# Shaping a nanobody against an EF1B exchange domain

The target was the guanine nucleotide exchange domain of a *Dictyostelium* protein related to the beta/delta subunit of translation elongation factor EF1B.

Target sequence: MTGKISIVFRVSPLDEETDIKEVESKVRSITKEGLLWGDSKIEPVFGDIKLLKILAVIDSSVSVEDIEQEISDFDDLVQSVTCENMSLI

Starting nanobody (VHH), 116 residues: QVQLVESGGGLVRTGGSLRLSCAASGSISSDAFIKWYRQAPGLQREWIATILNEEYQSYASSVEGRFTGSRENEETVYLYLNNLEPEDTAVYYCEVWDAFDDTSYWGQGTQVTVSS

Predicted complex (target, then binder):
């Protein structure tokens, strides 16, 4: 049975002045066969610093590394991206 | 803590249908994955379905086309079992898994028995 993968991308904005809604919009603009974006949450990290967590469901054939690279390539909006809670579903 | 109770199981003849319910004591997040499993006597628990929303649902090949899951509301999820076969006899369980928190809740199970 070909499985799907649940993954939460944790995306840090470039700086405090970066609009986290713009970050989310750019991340959601990424399209790939076998990629479905789910809900997102905006979380305070410390003080006024906020980050984006966004759920993705991907086919097991889709490269997580490629998605991470596309997110990090938004150099004007994204400081970093990491993956959390990756699970076969 | 959310508590889950499955219900709707029972005795049914081959070819019959049942609707199982998974009822939560609180609100099930729209972000949570609803997973269904079953366990026949002497066997390991088998995954059979995962439901996130209308756009994502997946089923084990043994039940695809016959079983359909749905979210009724924030507290209740259904699994529709159609065209049942004796091999579907098992205790059925639901799990709610929140991918953001990596937390799971499980029910106690409901018995489904399919007679020839």
């Amino acid at each position: 049975m070909t499985g799907k993968i649940s993954i939460v991308f944790r995306v840090s904005p470039l700086d405090e002045e970066t609009d986290i809604k713009e970050v989310e919009s750019k991340v959601r603009s990424i399209t790939k066969e076998g990629l479905l974006w789910g809900d997102s949450k905006i979380e305070p990290v410390f003080g006024d610093i906020k980050l984006l967590k966004i759920l993705a469901v991907i086919d097991s054939s889709v490269s997580v590394e490629d998605i991470e690279q596309e997110i990090s390539d938004f150099d004007d909006l994204v400081q970093s991206v990491t993956c959390e809670n990756m699970s076969l579903i | 803590q959310v508590q889950l109770v499955e219900s709707g199981g029972g005795l049914v003849r081959t070819g019959g249908s049942l609707r199982l319910s998974c009822a939560a004591s609180g609100s099930i997040s729209s972000d949570a994955f609803i997973k269904w499993y079953r366990q026949a006597p002497g066997l390991q628990r088998e995954w059979i379905a995962t439901i996130l929303n209308e756009e994502y649902q997946s089923y084990a090949s043994s039940v695809e086309g016959r079983f359909t899951g749905s979210r009724e509301n924030e507290e209740t999820v259904y699994l529709y079992l159609n065209n049942l076969e004796p091999e579907d006899t098992a205790v059925y369980y639901c799990e709610v898994w929140d991918a953001f928190d990596d937390t799971s809740y499980w029910g106690q199970g409901t018995q489904v028995t399919v007679s020839s």

The site lay across the target's strands and neighboring loops. It mixed greasy side chains (V8, L36, L55, V57, I89) with polar ones (S6, N85, S87) and charges (K4, D39, K41, K53). Numbering runs sequentially along each chain, not by an antibody scheme.

Every structure and outcome here was computed, and none was measured. Each step mutated the best nanobody so far, called the reference, and was compared with it.

## The strand surface and its borders

The first step was A99→R in CDR3, where the alanine's backbone hydrogen-bonded to the target's N85. The result was a predicted loss, and the complex could not be modelled reliably. A backbone bond needs no particular side chain, but it does need a close approach, which a long arginine may have obstructed.

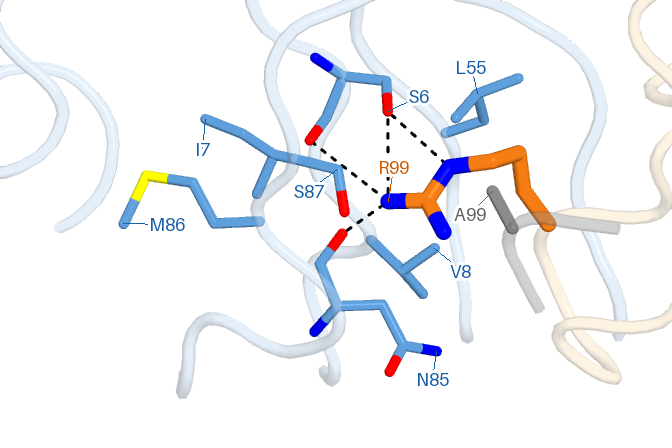
A99→R near the target's S6, V8 and N85, with the old side chain in gray, the new one in orange and target residues in blue. Dashes in these pictures mark polar contacts in a single prediction; the description keeps to bonds found in a majority of the models.

Next came F33→W/E55→M. F33, in CDR1, rested against the target's S6, L55, V57 and I89, while E55, in CDR2, only grazed the target's L36. The pair brought a predicted loss and left the nanobody's placement uncertain. Tryptophan may have been too bulky for the phenylalanine's spot, though the methionine could have contributed.

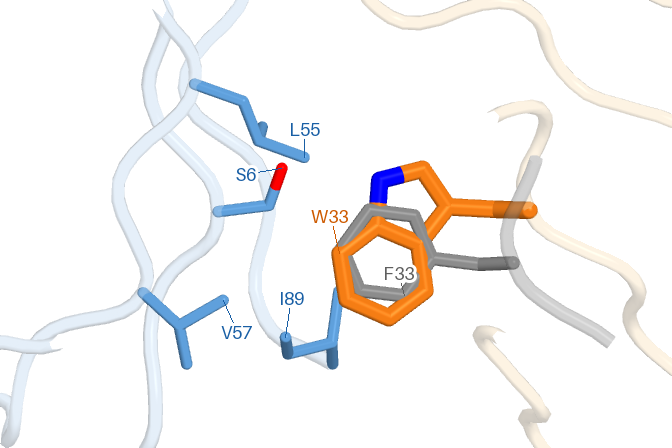
F33→W beside the target's S6, L55, V57 and I89.

D31→E/F33→S changed that same phenylalanine along with a CDR1 aspartate, which formed a salt bridge with the target's K41 but also lay against the like-charged D39. The predicted loss was large, with no dependable model of the complex. Glutamate kept the charge, whereas serine gave up a whole ring, so the missing hydrophobic cover is a plausible but unproven cause.

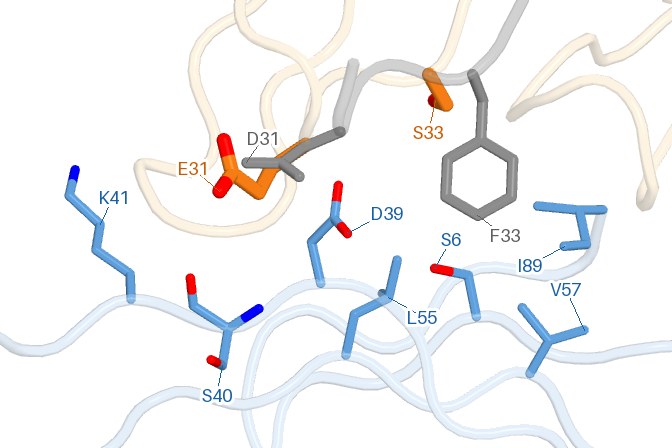
D31→E/F33→S with the target's D39, K41, L55, V57 and I89.

T50→R replaced a CDR2 threonine that just reached the target's I89. This produced a large predicted loss, and no clear binding arrangement emerged. A light contact need not mean spare room: the space beside I89 may have been too tight or too greasy for arginine.

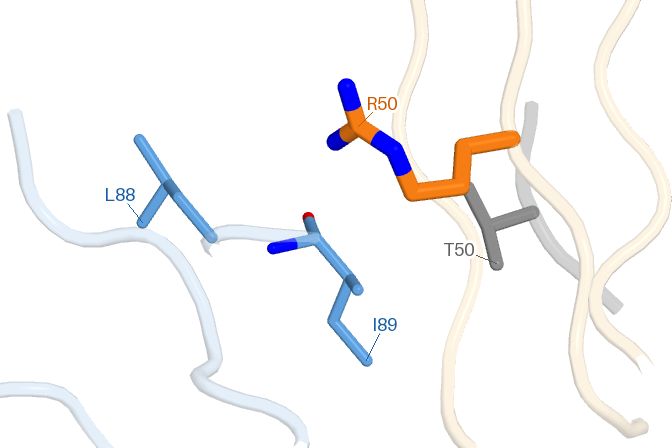
T50→R next to the target's L88 and I89.

F33→H/E55→W again altered the ring on the target's hydrophobic patch and the glutamate near its L36. The prediction was essentially unchanged, so the reference stayed. H33 kept contact with the target's S6, L55 and I89 and added a hydrogen bond to S6, but no longer met V57. W55 found no lasting partner. Elsewhere, the nanobody's D31 lost its salt bridge and its W97 lost contact with S6. Histidine, flat and fairly close to phenylalanine in size, seemed a workable stand-in.

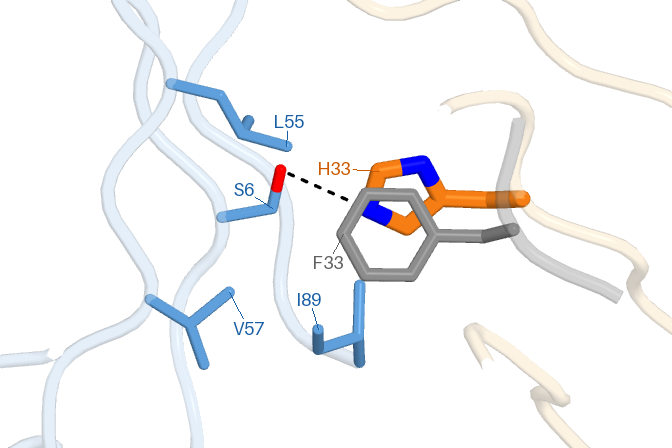
F33→H among the target's S6, L55, V57 and I89.

## The CDR3 tip and the CDR2 flank

F100→W enlarged a CDR3 residue that nestled among the target's V8, S40, K41, K53, I54 and L55 and made a backbone hydrogen bond to N85. A predicted loss followed, without a trustworthy structure. Lysines have greasy stems that can cradle a ring, and this cradle may have fitted phenylalanine too closely to accept a larger one.

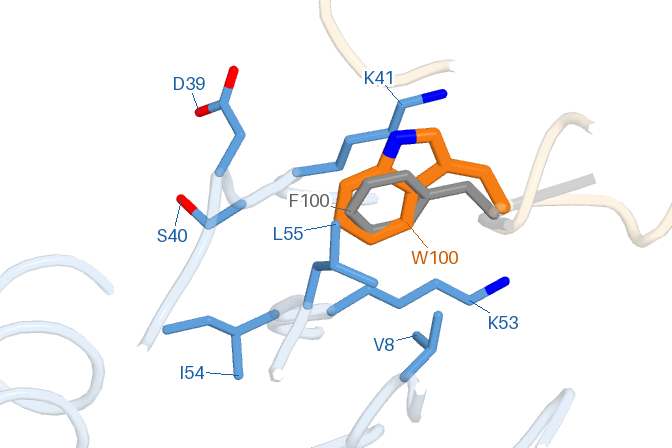
F100→W near the target's V8, K41, K53 and L55.

F33→Y/F100→Q changed two rings together, one lying over the target's V57 and I89 and the other beside its V8 and K53. The outcome was a large predicted loss, and the interface could not be resolved. Both mutations put polar groups into largely nonpolar contacts, but their separate costs are unknown.

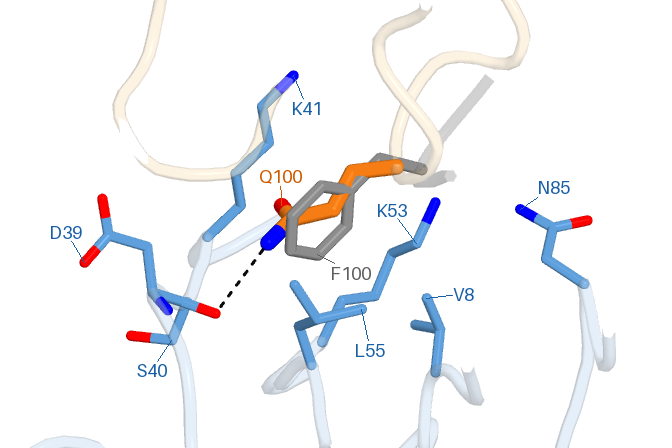
F100→Q with the target's V8, K41, K53 and N85.

In CDR2, Y56→K swapped out a tyrosine that lay against the target's K4, V57 and I89. Here too the predicted loss was large and the binding geometry unsettled. Lysine probably covered the hydrophobic residues poorly while bringing a positive charge close to the target's own K4.

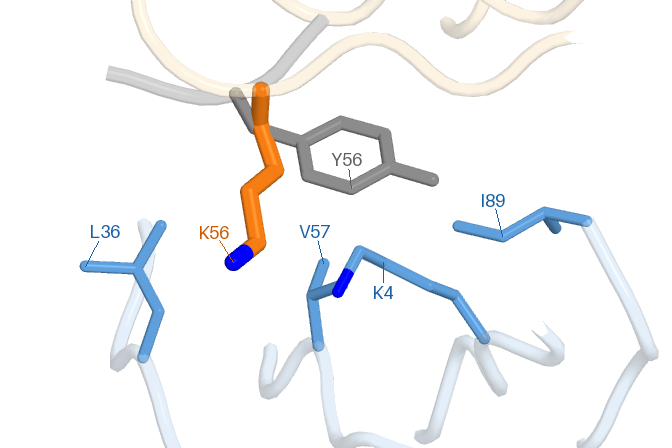
Y56→K beside the target's K4, L36, V57 and I89.

D101→I altered a CDR3 aspartate that only brushed the target's N85. It yielded neither a predicted gain nor a loss, and was not kept. Isoleucine made the same faint contact, suggesting that this side chain had little part in the interface.

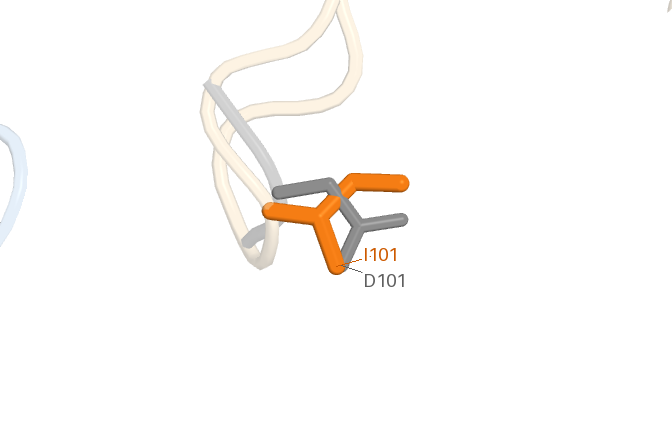
D101→I, with no target residue close enough to be drawn.

E55→G removed the side chain that skimmed the target's L36. The design came out about level with the reference, which was retained. Glycine stayed marginally in touch with L36. With tryptophan also tolerated here, position 55 looked permissive, which points to F33→W as the likelier source of the earlier loss with E55→M.

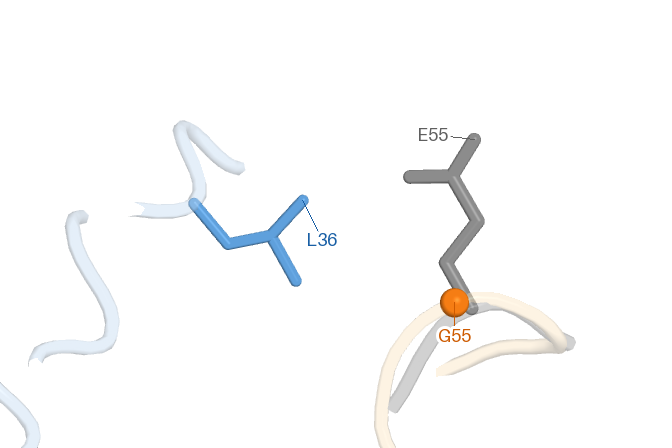
E55→G near the target's L36.

L52→I/F100→Y paired a change to a CDR2 leucine, at the fringe of the target's L55 and V57, with another to the ring beside its K41 and K53. Together they gave a predicted loss and an unreliable model. Tyrosine's hydroxyl might have crowded the site, or isoleucine's earlier branching might have shifted CDR2. The step could not separate these possibilities.

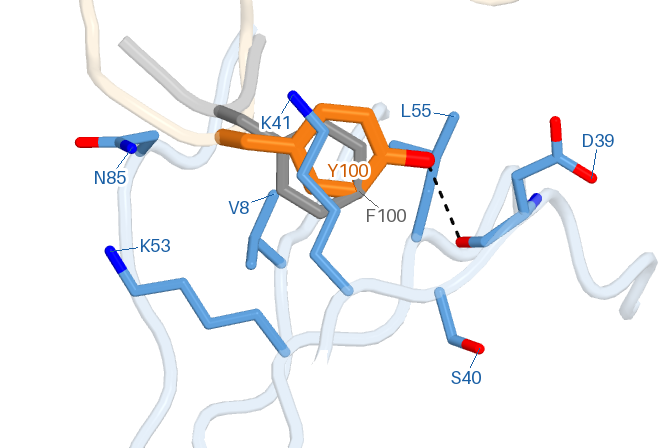
F100→Y among the target's V8, K41, K53 and L55.

## Around S6 and the stretch from N85 to I89

F33→M changed only the phenylalanine covering the target's S6, L55, V57 and I89. It registered a predicted loss, with the nanobody's position left in doubt. Methionine is hydrophobic, so greasiness alone was apparently insufficient. Of the replacements here, only the one involving histidine had held level, consistent with a preference for a compact, flat ring.

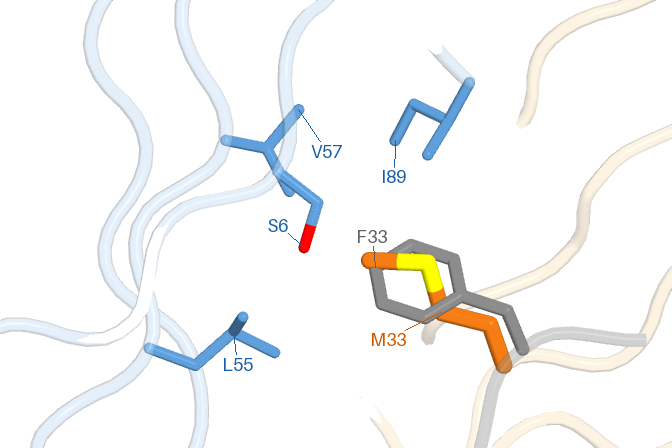
F33→M against the target's S6, L55, V57 and I89.

L52→G/D102→P stripped away the leucine near the target's L55 and V57 and replaced a CDR3 aspartate that touched its N85. A predicted loss resulted, and no convincing complex formed in the model. Glycine loosens a backbone and proline restricts it, so either loop could have changed shape.

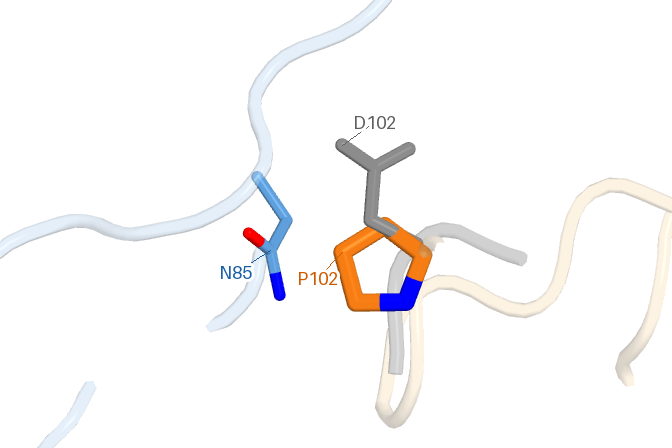
D102→P beside the target's N85.

A99→M returned to the alanine whose backbone bonded to the target's N85. The predicted loss was large, and the new contacts could not be established. Since both a charged and a neutral long side chain had now fared poorly here, lack of room was the simplest explanation.

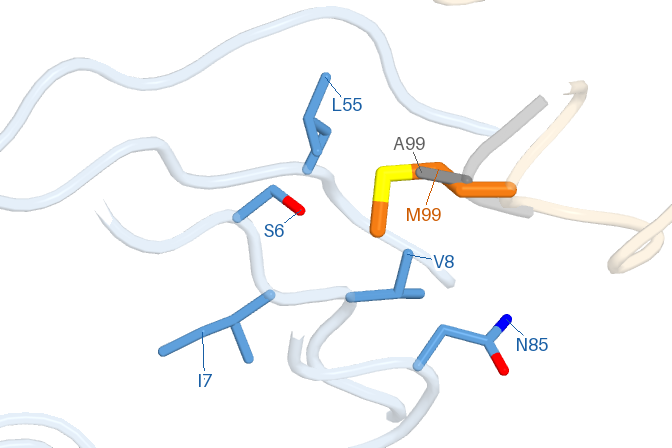
A99→M near the target's S6, V8, L55 and N85.

W97→R replaced a CDR3 tryptophan that leaned on the target's S6 and S87. This led to a predicted loss and an ill-defined complex. A flexible, charged chain may have been a poor substitute for a rigid ring against these small, uncharged residues.

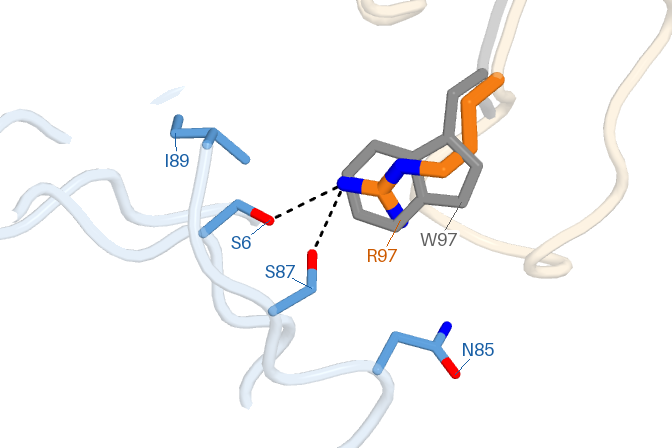
W97→R with the target's S6, N85, S87 and I89.

W97→Y put a different aromatic residue at that same contact with the target's S6 and S87. It delivered a predicted gain and became the reference. Y97 kept the S87 contact but not the one with S6. The nanobody's K35 now met the target's I89, and its T50 hydrogen-bonded to the I89 backbone, while F100 slipped away from the target's I54. The smaller ring may have let the nanobody settle closer to the end of the target chain while preserving an aromatic surface.

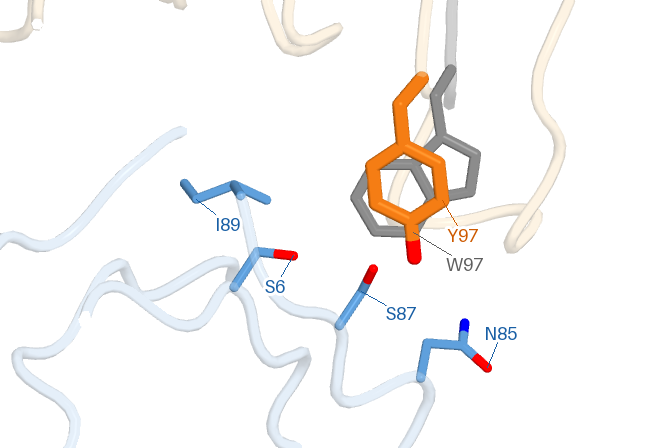
W97→Y with the target's S6, N85, S87 and I89.

## The rims near K4 and K41

With Y97 in place, the next step was Y56→V/D102→P. The tyrosine at 56 now spanned the target's K4, L36, V57 and I89, and the aspartate still touched its N85. The combination came out as a predicted loss. V56 reached only V57, while P102 stayed against N85. The nanobody's T50 gained contact with I89, but its K35 lost that contact and its F100 lost the backbone bond to N85. Valine, like lysine before it, probably could not match tyrosine's broad coverage, though the proline may share the blame.

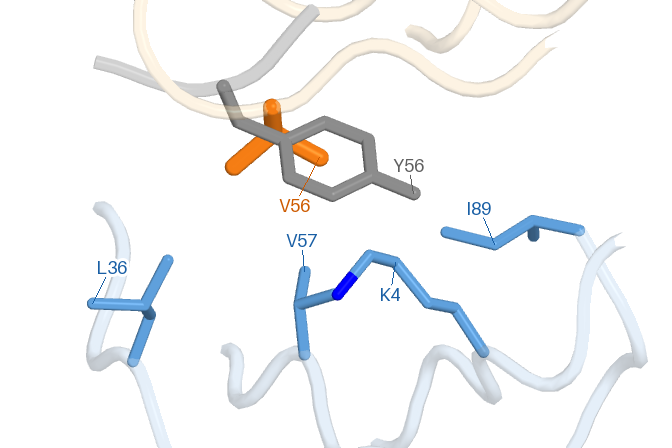
Y56→V beside the target's K4, L36, V57 and I89.

D31→W/S58→E was also made on the Y97 reference. D31 sat against the target's D39 and formed a salt bridge with its K41, and S58, in CDR2, lay just within reach of its M1. The predicted gain was large, and both mutations were carried forward. W31 rested against K41, while E58 touched the target's T2 and formed a salt bridge with its K4. The nanobody's T50 and L52 also came to press on I89 and L55, respectively. Relieving repulsion at D39, covering the K41 stem and pairing with K4 could all have helped, but neither mutation was tried alone.

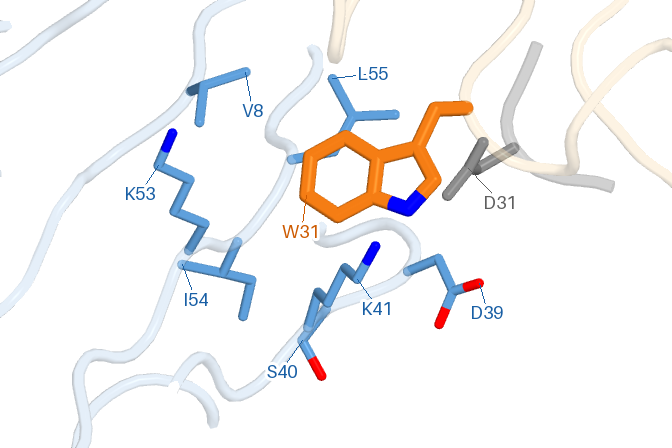
D31→W near the target's D39, S40, K41 and K53.

W31→L/L52→I then changed the tryptophan on the target's K41 and the leucine on its L55. The result was a large predicted loss, and the reference stood. L31 held no stable contact, and I52 met the target's T2, V57 and I89 instead of L55. The nanobody's framework residue W47 lost the target's M1 and T2, and T50 lost its hydrogen bond to I89. Leucine may have been too small to reach K41, or isoleucine, present in an earlier loss too, may have displaced CDR2.

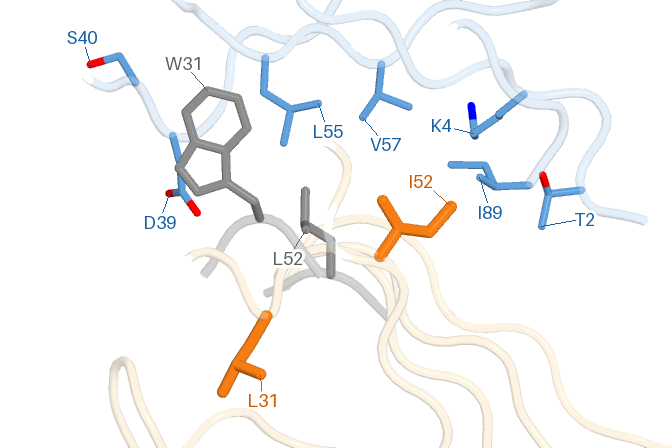
W31→L/L52→I with the target's T2, D39, L55, V57 and I89.

## What this target wants

The best design carried D31→W/S58→E/W97→Y. It showed a large predicted gain over the start, and its interface was modelled with confidence.

Final nanobody: QVQLVESGGGLVRTGGSLRLSCAASGSISSWAFIKWYRQAPGLQREWIATILNEEYQEYASSVEGRFTGSRENEETVYLYLNNLEPEDTAVYYCEVYDAFDDTSYWGQGTQVTVSS

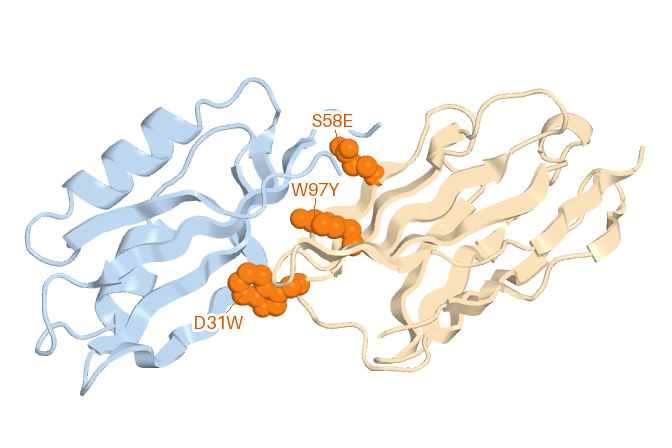
The whole final complex, with the target in pale blue, the nanobody in pale orange and the side chains that differ from the start as orange spheres.

The predictions favored a set of well-fitted aromatic rings. Position 33 suited phenylalanine over the target's L55, V57 and I89, with histidine a possible alternative. Position 56 suited tyrosine, reaching from the target's K4 to I89. Position 100 did best as phenylalanine against the target's K41 and K53. At 97, tyrosine beat tryptophan, and in the final model it lay on the target's S87 and hydrogen-bonded to the N85 backbone.

Close to the end of the target chain, the predictions favored small residues. The nanobody's A99 joined F100 in making backbone hydrogen bonds to the target's N85, and its T50 bonded to the I89 backbone. At the rims, the favored pairing was tryptophan at 31 against the target's K41 and glutamate at 58 opposite its K4, with leucine retained at 52. Positions 55 and 101 appeared to matter little.

The predictions argued against long side chains at 50 and 99, a positive charge at 56 or 97, and a bulkier ring at 100 or, less certainly, at 33. They also disfavored trading the interface rings for nonaromatic side chains, even hydrophobic ones.